Nanobody binding at a helical site on a bacterial DUF433 protein

The site on this bacterial DUF433 domain-containing protein posed a problem of mixed chemistry. Its alanines and a loop glycine offered little side-chain surface to grip, while the nearby aspartates, glutamines and exposed backbone were polar groups that are costly to bury without hydrogen-bonding partners.

Target sequence: MSSAETTERVPIHTDADGVVRVASTRVTLDTIVAAFDAGATAEEIAQQYPSVALADVYSVITYYLRHQSDVCAYLQKRQQQAATVRQENERRFPPSGVRERLLARRR

Starting nanobody sequence: QVQLVESGGGLVQAGGSLRLSCAASGFTVSSNSAGWYRQAPGKQRELVAAILSNGYINYADFVKGRFTISRGNAKNTVYLQMNSLSVEDTAVYYCATVLRDESGNSRKGYWGQGTQVTVSS

Structure prediction before any mutation:
């Protein structure tokens, strides 16, 4: 009998914006990994994010431990992309600079 | 011998600010992950902010925009700058990390003793 080896899909998916989320929830891979690496147990994570089943938390942690380089690269890209969007918005619509310059030009 | 010692807690009025410090010994904060957790009376402990070894930062949804986690590598210290505090932020705040043991086969969590933050209305 050759059923000793099983393959289960990791309960993650990438949404249209490139964000990896857990199971059918809005909780991100980022959230689970950051909490785990900062000292939380899977049980504590599931308690804080109760929409995620404990089994799915463990599955995500296992995936992270087996793929640390790829997950860390993904998290870096996520952080860089968020910073780029903020910088572009601030360049186009700075809190005070753009408004002041527009008012000055109208004079 | 790994130690984490929190400081900087205290009593503060709503809208005020506090800066928490977590002095680390027995490991280097610059190359390891660390986090701030809190536990209010009768509630479960919850992550507030984390900074990973590669510099990635994550905040709990309730905290984003008001608090900032950072590392002072020269002082081997992790910080939590807390602004715009409200009564709901009243809790014991803990610093924590996860390190590999001597064998490299497991990860071990280390926690400080905690520092009390009390926000009055």
């Amino acid at each position: 009998m050759s059923s000793a080896e099983t393959t289960e899909r990791v309960p993650i998916h990438t949404d249209a914006d490139g964000v990896v989320r857990v199971a059918s929830t809005r909780v991100t891979l980022d959230t689970i990994v950051a909490a785990f690496d900062a000292g939380a147990t899977a049980e504590e994570i599931a308690q804080q994010y109760p929409s995620v089943a404990l089994a799915d938390v463990y599955s995500v942690i296992t995936y992270y431990l087996r793929h640390q380089s790829d997950v860390c690269a993904y998290l870096q890209k996520r952080q860089q992309q968020a910073a780029t969007v903020r910088q572009e918005n601030e360049r186009r619509f700075p809190p005070s600079g753009v408004r002041e310059r527009l008012l000055a030009r109208r004079r | 011998q790994v130690q984490l010692v929190e400081s900087g807690g205290g009593l503060v009025q709503a809208g005020g600010s506090l800066r928490l410090s977590c002095a680390a010994s027995g490991f280097t904060v610059s190359s390891n992950s660390a986090g701030w957790y809190r536990q209010a009376p009768g509630k479960q402990r919850e992550l507030v902010a984390a900074i990973l070894s590669n510099g990635y930062i994550n905040y709990a949804d309730f905290v984003k925009g008001r608090f900032t986690i950072s590392r002072g590598n020269a002082k081997n210290t992790v910080y939590l700058q807390m602004n715009s505090l409200s009564v709901e932020d009243t809790a014991v705040y803990y610093c924590a990390t996860v390190l590999r043991d001597e064998s490299g086969n497991s990860r071990k969590g280390y926690w400080g003793q905690g520092t009390q933050v009390t926000v009055s209305s």

All structures and binding effects described here were computed, not measured. Numbering is sequential along each chain and follows no antibody scheme, and every replacement was made in the binder.

In the starting model, binder framework residues Y37 and L47 hydrogen-bonded to the target backbone, CDR2 lay against the helical surface around target D30, A34 and L75, and CDR1 and CDR3 met at target D37. Each design was built from the parent sequence, meaning the best one up to that point.

Design 1. Introduced into the starting sequence, N54Y+Y56W produced a predicted loss in binding and was not kept. In CDR2, Y54 rested against target C72, L75 and Q76, where asparagine had made only glancing contact. W56 reached target A34 but gave up the tyrosine's hydrogen bond to target D30 and its contact with target L75, and binder V98 left target G39. The added aromatic surface apparently did not repay these losses, although neither replacement was tested alone.

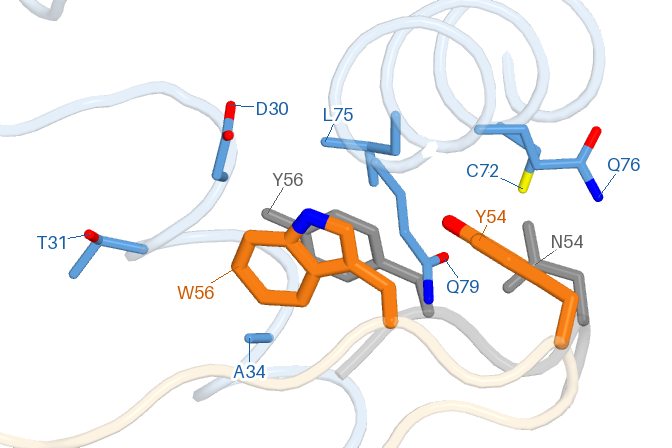
N54Y+Y56W near target D30, A34, L75 and Q79, with old side chains in gray, new ones in orange and target residues in blue. Each close-up shows one of several predicted models, with close polar atoms joined by dashes; a bond that most other predictions lack is treated as absent in the text.

Design 2. The mutant S33E+G35A was classified as strongly affinity-reducing in the prediction and was dropped. In the parent's CDR1, S33 lay against target D37 and G35 grazed target A38, but the mutant could not be placed reliably on the target. Repulsion between glutamate and aspartate was one plausible cause, and crowding by the new methyl group was another.

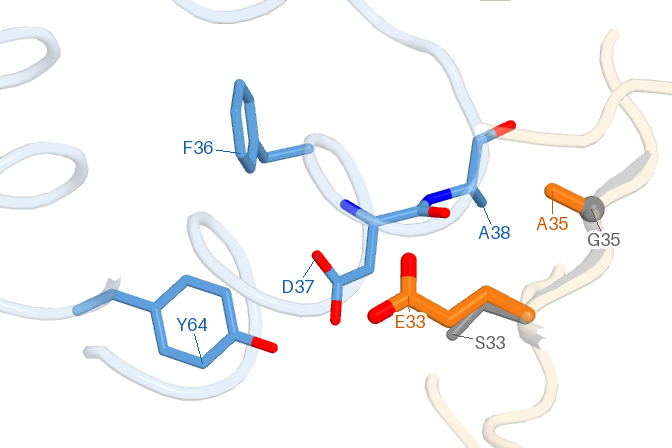
S33E+G35A overlaid on the parent's pose, near target F36, D37 and A38.

Design 3. It seemed that Y56I+R107Y left predicted affinity far lower, so the parent sequence stood. Isoleucine could not supply the hydrogen bond from Y56 to target D30, and tyrosine lacked the charge with which R107, in CDR3, had paired with target D37. Either loss could have mattered, and no dependable model of the complex emerged.

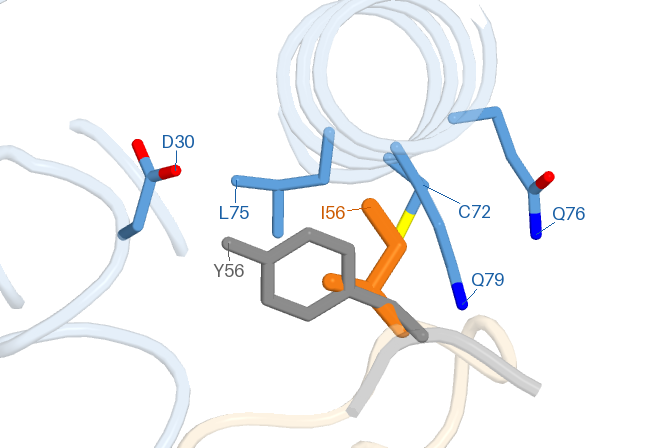
Y56I overlaid on the parent's pose, near target D30, L75 and Q79.

Design 4. For variant Y56R, predicted affinity was lower than for the parent sequence, which was retained. Arginine still lay along target L75 and Q79, with a backbone hydrogen bond to the latter, but the tyrosine's contacts with target D30 vanished and no salt bridge replaced them. Binder L52 also lost contact with target D37. This suggested that a well-placed ring and hydroxyl suited target D30 better than a flexible opposite charge.

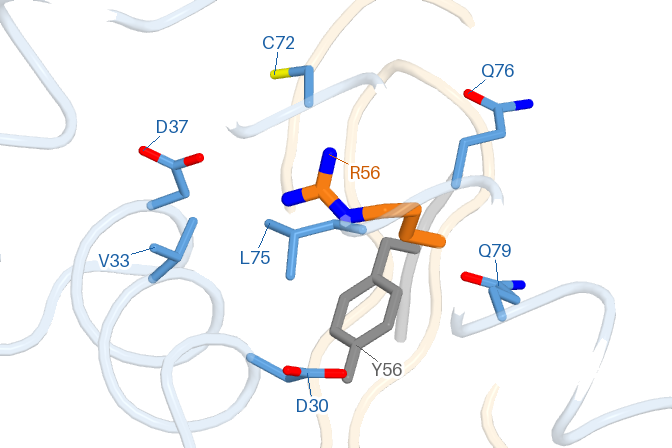
Y56R with target D30, D37, L75 and Q79.

Design 5. Placed in the parent sequence, G35K produced a large loss in predicted binding and was discarded. Glycine had only brushed target A38, and with lysine the complex had no trustworthy arrangement. The glycine's faint contact may have marked a place with no room for a side chain.

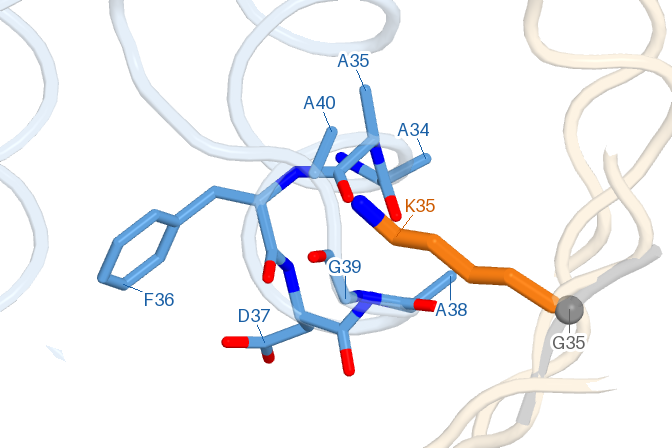
G35K overlaid on the parent's pose, beside target A34 through A40.

Design 6. The mutant G35R was classed as strongly affinity-reducing by computation and was set aside. No reliable binding geometry was found. Like lysine, arginine would have brought a long, charged chain toward target A38, whose methyl group could do nothing to stabilize a buried charge.

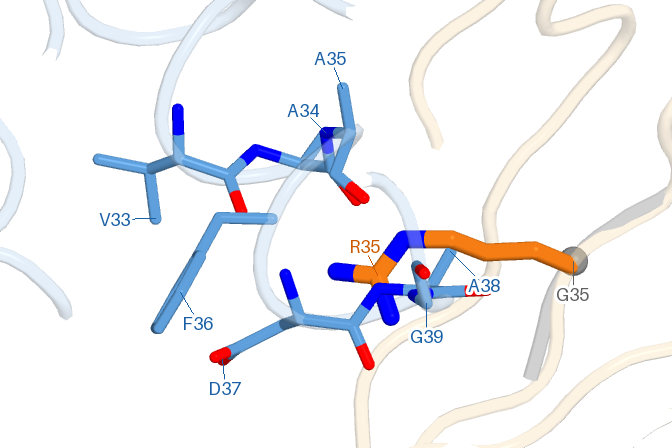
G35R overlaid on the parent's pose, beside target V33 through G39.

Design 7. S33N+R107F appeared to leave predicted affinity much lower and was not carried forward. Asparagine enlarged the small residue beside target D37. Phenylalanine might in principle have preserved the arginine's packing against target F36, but not its salt bridge to target D37. The modelled complex was too uncertain to show which change mattered.

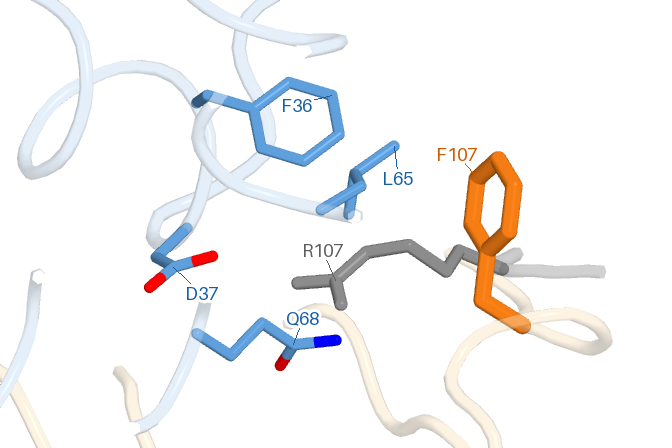
R107F with target F36, D37, L65 and Q68.

Design 8. Variant G35W had far lower expected affinity than the parent sequence and was rejected. The light contact with target A38 gave way to a complex with no well-defined orientation. Because tryptophan is uncharged, the result pointed to bulk, or the loss of glycine's backbone freedom, as the shared problem at this position.

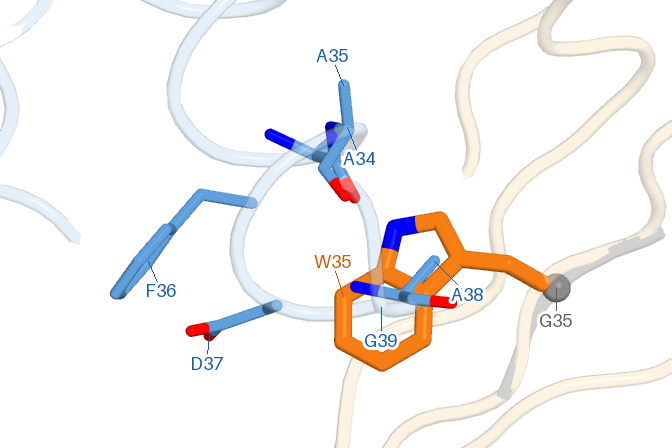
G35W overlaid on the parent's pose, beside target A34 through G39.

Design 9. Introduced into the parent sequence, G35H+R107K produced a large predicted loss in binding and was dropped. Lysine kept the positive charge that arginine had offered target D37, yet the binder found no convincing placement. A histidine ring beside target A38 was the likelier cause, given the single replacements of G35, but lysine could not be cleared.

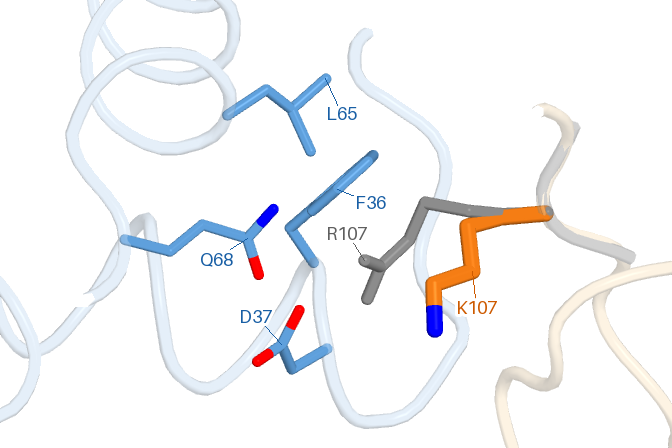
R107K overlaid on the parent's pose, near target F36, D37 and Q68.

Design 10. The mutant S33D+N54P was predicted to be strongly affinity-reducing, and the parent sequence remained. Aspartate put a negative charge where serine had touched target D37. Proline removed a backbone NH and constrained CDR2 where asparagine had skimmed target C72 and Q76. Without a dependable structure, both explanations remained conjecture.

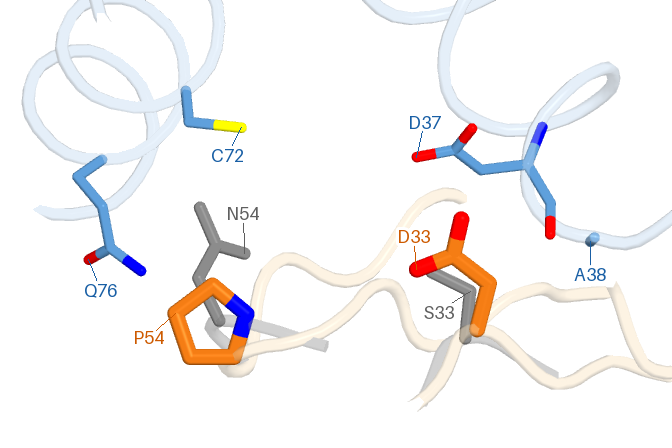
S33D+N54P overlaid on the parent's pose, near target D37, A38, C72 and Q76.

Design 11. It seemed that A34F+A96D left computed affinity far lower, and the pair was discarded. The two binder alanines, in CDR1 and CDR3, had each made only marginal contact with target A38, and their successors could not be positioned reliably. A large ring and a carboxylate may have crowded this patch or disturbed the nanobody's own packing.

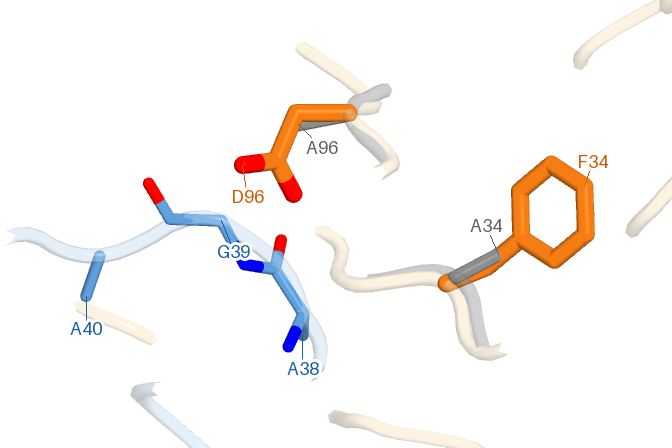
Binder A34F+A96D overlaid on the parent's pose, near target A38, G39 and A40.

Design 12. For variant V98L, predicted affinity was similar to that of the parent sequence, so valine stayed. This CDR3 residue exchanged contact with target G39 for packing against target F36 and D37, with a hydrogen bond between its backbone and that of target D37. Binder R107 gained a hydrogen bond to target Q68, while binder L52 lost target D37. The position evidently tolerated a larger aliphatic residue without profiting from it.

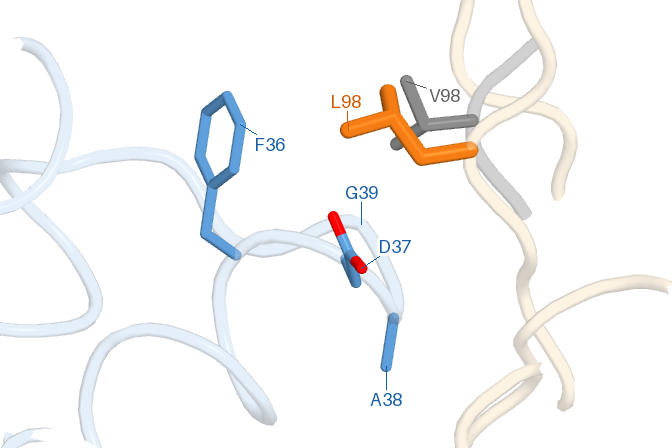
V98L with target F36, D37, A38 and G39.

Design 13. Made in the parent sequence, G35D produced a large loss in modelled binding and was not kept. No credible complex remained once aspartate replaced the glycine next to target A38. Acidic, basic and aromatic residues had now fared alike, which fitted a need for glycine better than any charge preference.

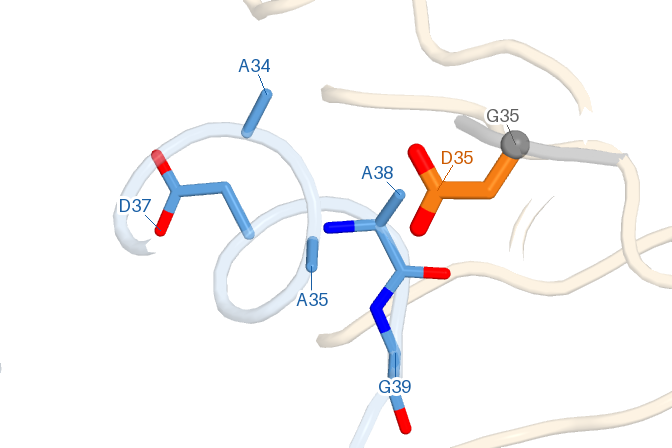
G35D overlaid on the parent's pose, near target A35, D37 and A38.

Design 14. The mutant G55L+A96N was computed to be strongly affinity-reducing and was set aside. G55, in CDR2, had lightly touched target Q76 and Q79, as A96 had target A38. Leucine may have strained the loop, or asparagine may have buried an unpaired amide, but the model was too uncertain to say.

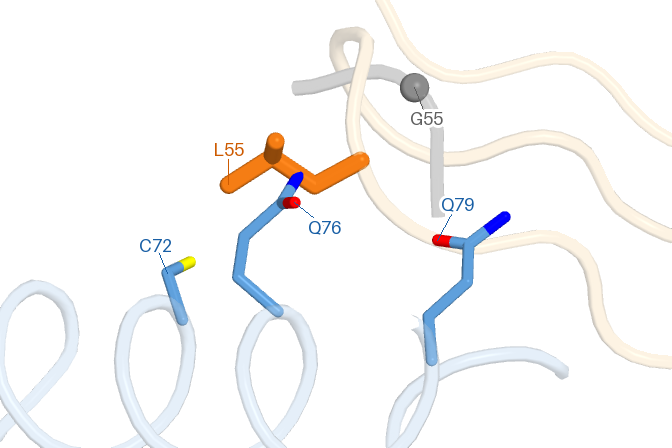
G55L overlaid on the parent's pose, near target C72, Q76 and Q79.

Design 15. N58Y appeared to leave predicted affinity far higher, and this design became the parent sequence. Asparagine at this CDR2 position had touched only target A34. Tyrosine kept that contact, extended across target D30 and T31, and hydrogen-bonded to the threonine. Binder I57 gained a backbone hydrogen bond to target Q79 and binder V98 reached target D37, although binder A50 left target A34. The ring probably suited this helix because it could cover a shallow surface while offering a polar partner at its tip.

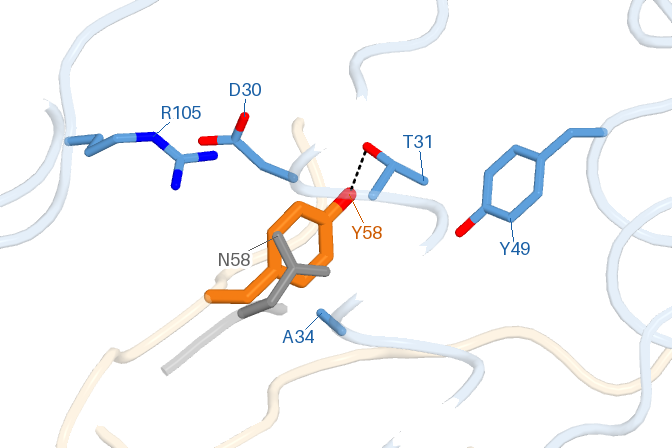
N58Y with target D30, T31, A34 and Y49.

Design 16. Variant I57Y had about the same predicted affinity as the new parent sequence and was not adopted. The backbone hydrogen bond from this CDR2 position to target Q79 persisted, and the ring added packing against that glutamine, while binder Y37 lost its bond to the backbone of target A40. Position 57 seemed to contribute mainly through its main chain.

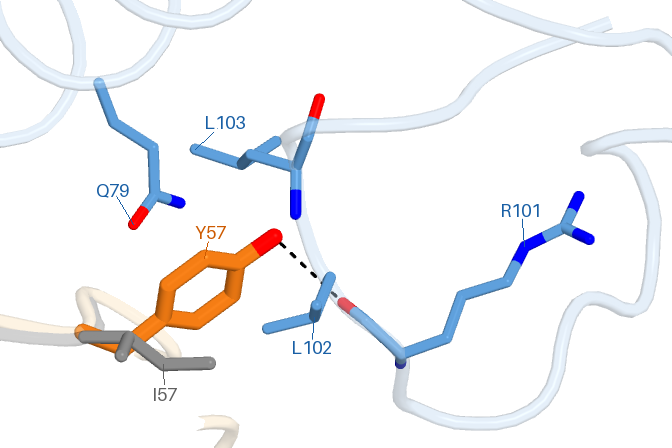
I57Y with target Q79, R101, L102 and L103.

Design 17. Introduced into the parent sequence, L52F produced a predicted loss in binding, so leucine was retained. In this parent, the CDR2 leucine only skimmed target V33, A34, D37 and L75, whereas phenylalanine pressed against them all. Binder S33 gained a hydrogen bond to target D37, but binder Y56 lost its packing against target D30. The ring may have unsettled a more valuable neighbor, though the contacts alone did not clearly explain the loss.

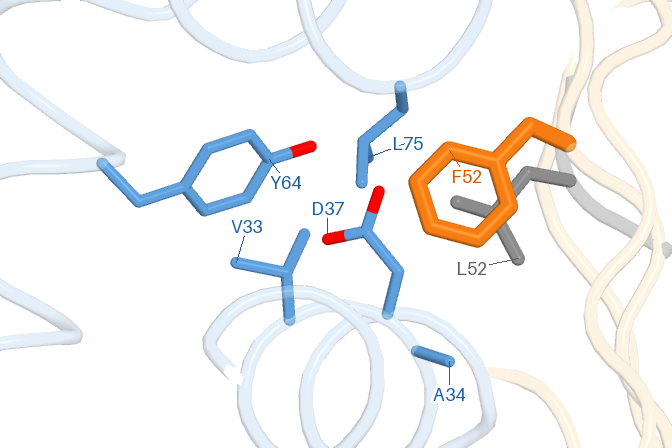
L52F with target V33, A34, D37 and L75.

Design 18. The mutant S33R+Y56H was classified as strongly affinity-reducing in the model and was dropped. The binder shifted on the target. Position 33 left target D37 for the backbone of target G39 and a salt bridge with target E44, and position 56 abandoned target D30, L75 and Q79 to hydrogen-bond with target Q48. Binder Y37 lost target A40, and binder V98 lost target D37. The new polar contacts apparently could not make up for the original fit.

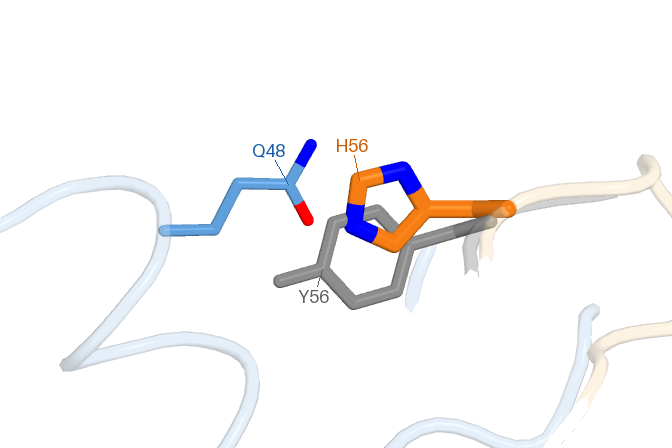
Y56H beside target Q48, with the parent binder overlaid on the new pose.

Design 19. For variant R100Y+G109S, predicted affinity was higher than for the parent sequence, and both CDR3 replacements were kept. Position 100 gave up a salt bridge with target D37 for a faint contact with target F36. S109 lay against target G39 and hydrogen-bonded to its backbone, where glycine had made no steady contact, while binder Y37 lost its packing against target A40. A small hydroxyl side chain meeting exposed loop backbone was a plausible source of the gain, but neither replacement was isolated.

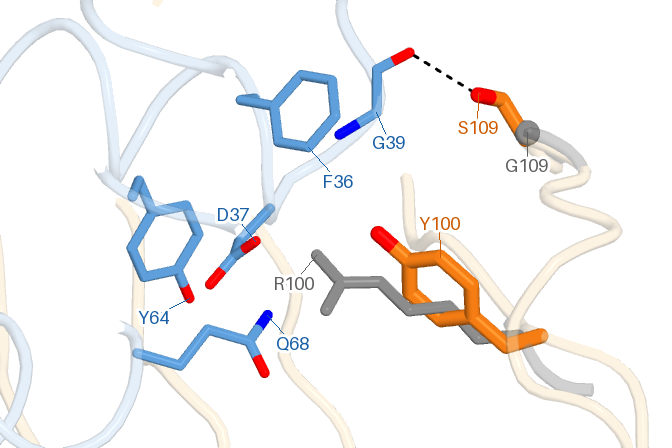
R100Y+G109S with target F36, D37 and G39.

The best design overall was design 19, which carried N58Y+R100Y+G109S. It was predicted to bind far better than the starting nanobody, and its interface was modelled with confidence.

Final sequence: QVQLVESGGGLVQAGGSLRLSCAASGFTVSSNSAGWYRQAPGKQRELVAAILSNGYIYYADFVKGRFTISRGNAKNTVYLQMNSLSVEDTAVYYCATVLYDESGNSRKSYWGQGTQVTVSS

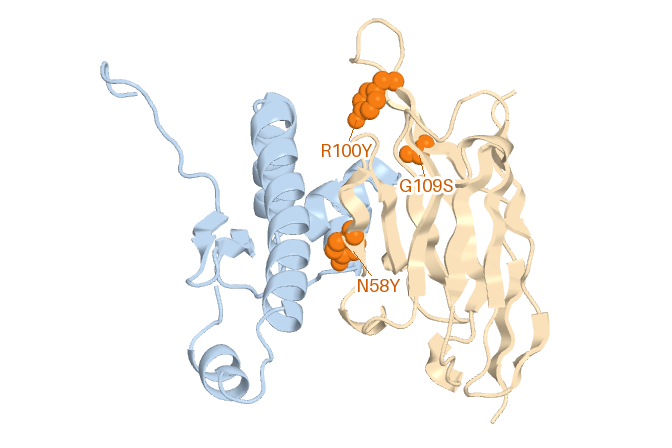
The whole final complex, with the target in pale blue, the binder in pale orange and the side chains that differ from the start as orange spheres.

The predictions favored a binder that covered the target's helical surface with tyrosines able to both pack and hydrogen-bond. Binder Y56 served target D30, L75 and Q79, and binder Y58, the clearest single gain, served target D30, T31 and A34. Backbone hydrogen bonds ran through much of the remaining interface, linking binder Y37 to target A35, binder L47 to target Q48, binder N54 and I57 to target Q76 and Q79 respectively, and binder R107 to target F36 and A40. Binder S109, favored together with Y100, bonded to the backbone of target G39. Binder position 98 accepted valine or leucine, and position 57 accepted isoleucine or tyrosine.

The predictions also favored keeping the binder small where it faced target D37 and A38. The case was strongest for glycine at position 35. Keeping binder S33, A34 and A96, as well as G55 and R107, looked prudent, although these were only ever replaced in pairs. The changes to avoid were a side chain at position 35, phenylalanine in place of L52, and any replacement that cost Y56 its hold on target D30, even when it brought new contacts elsewhere.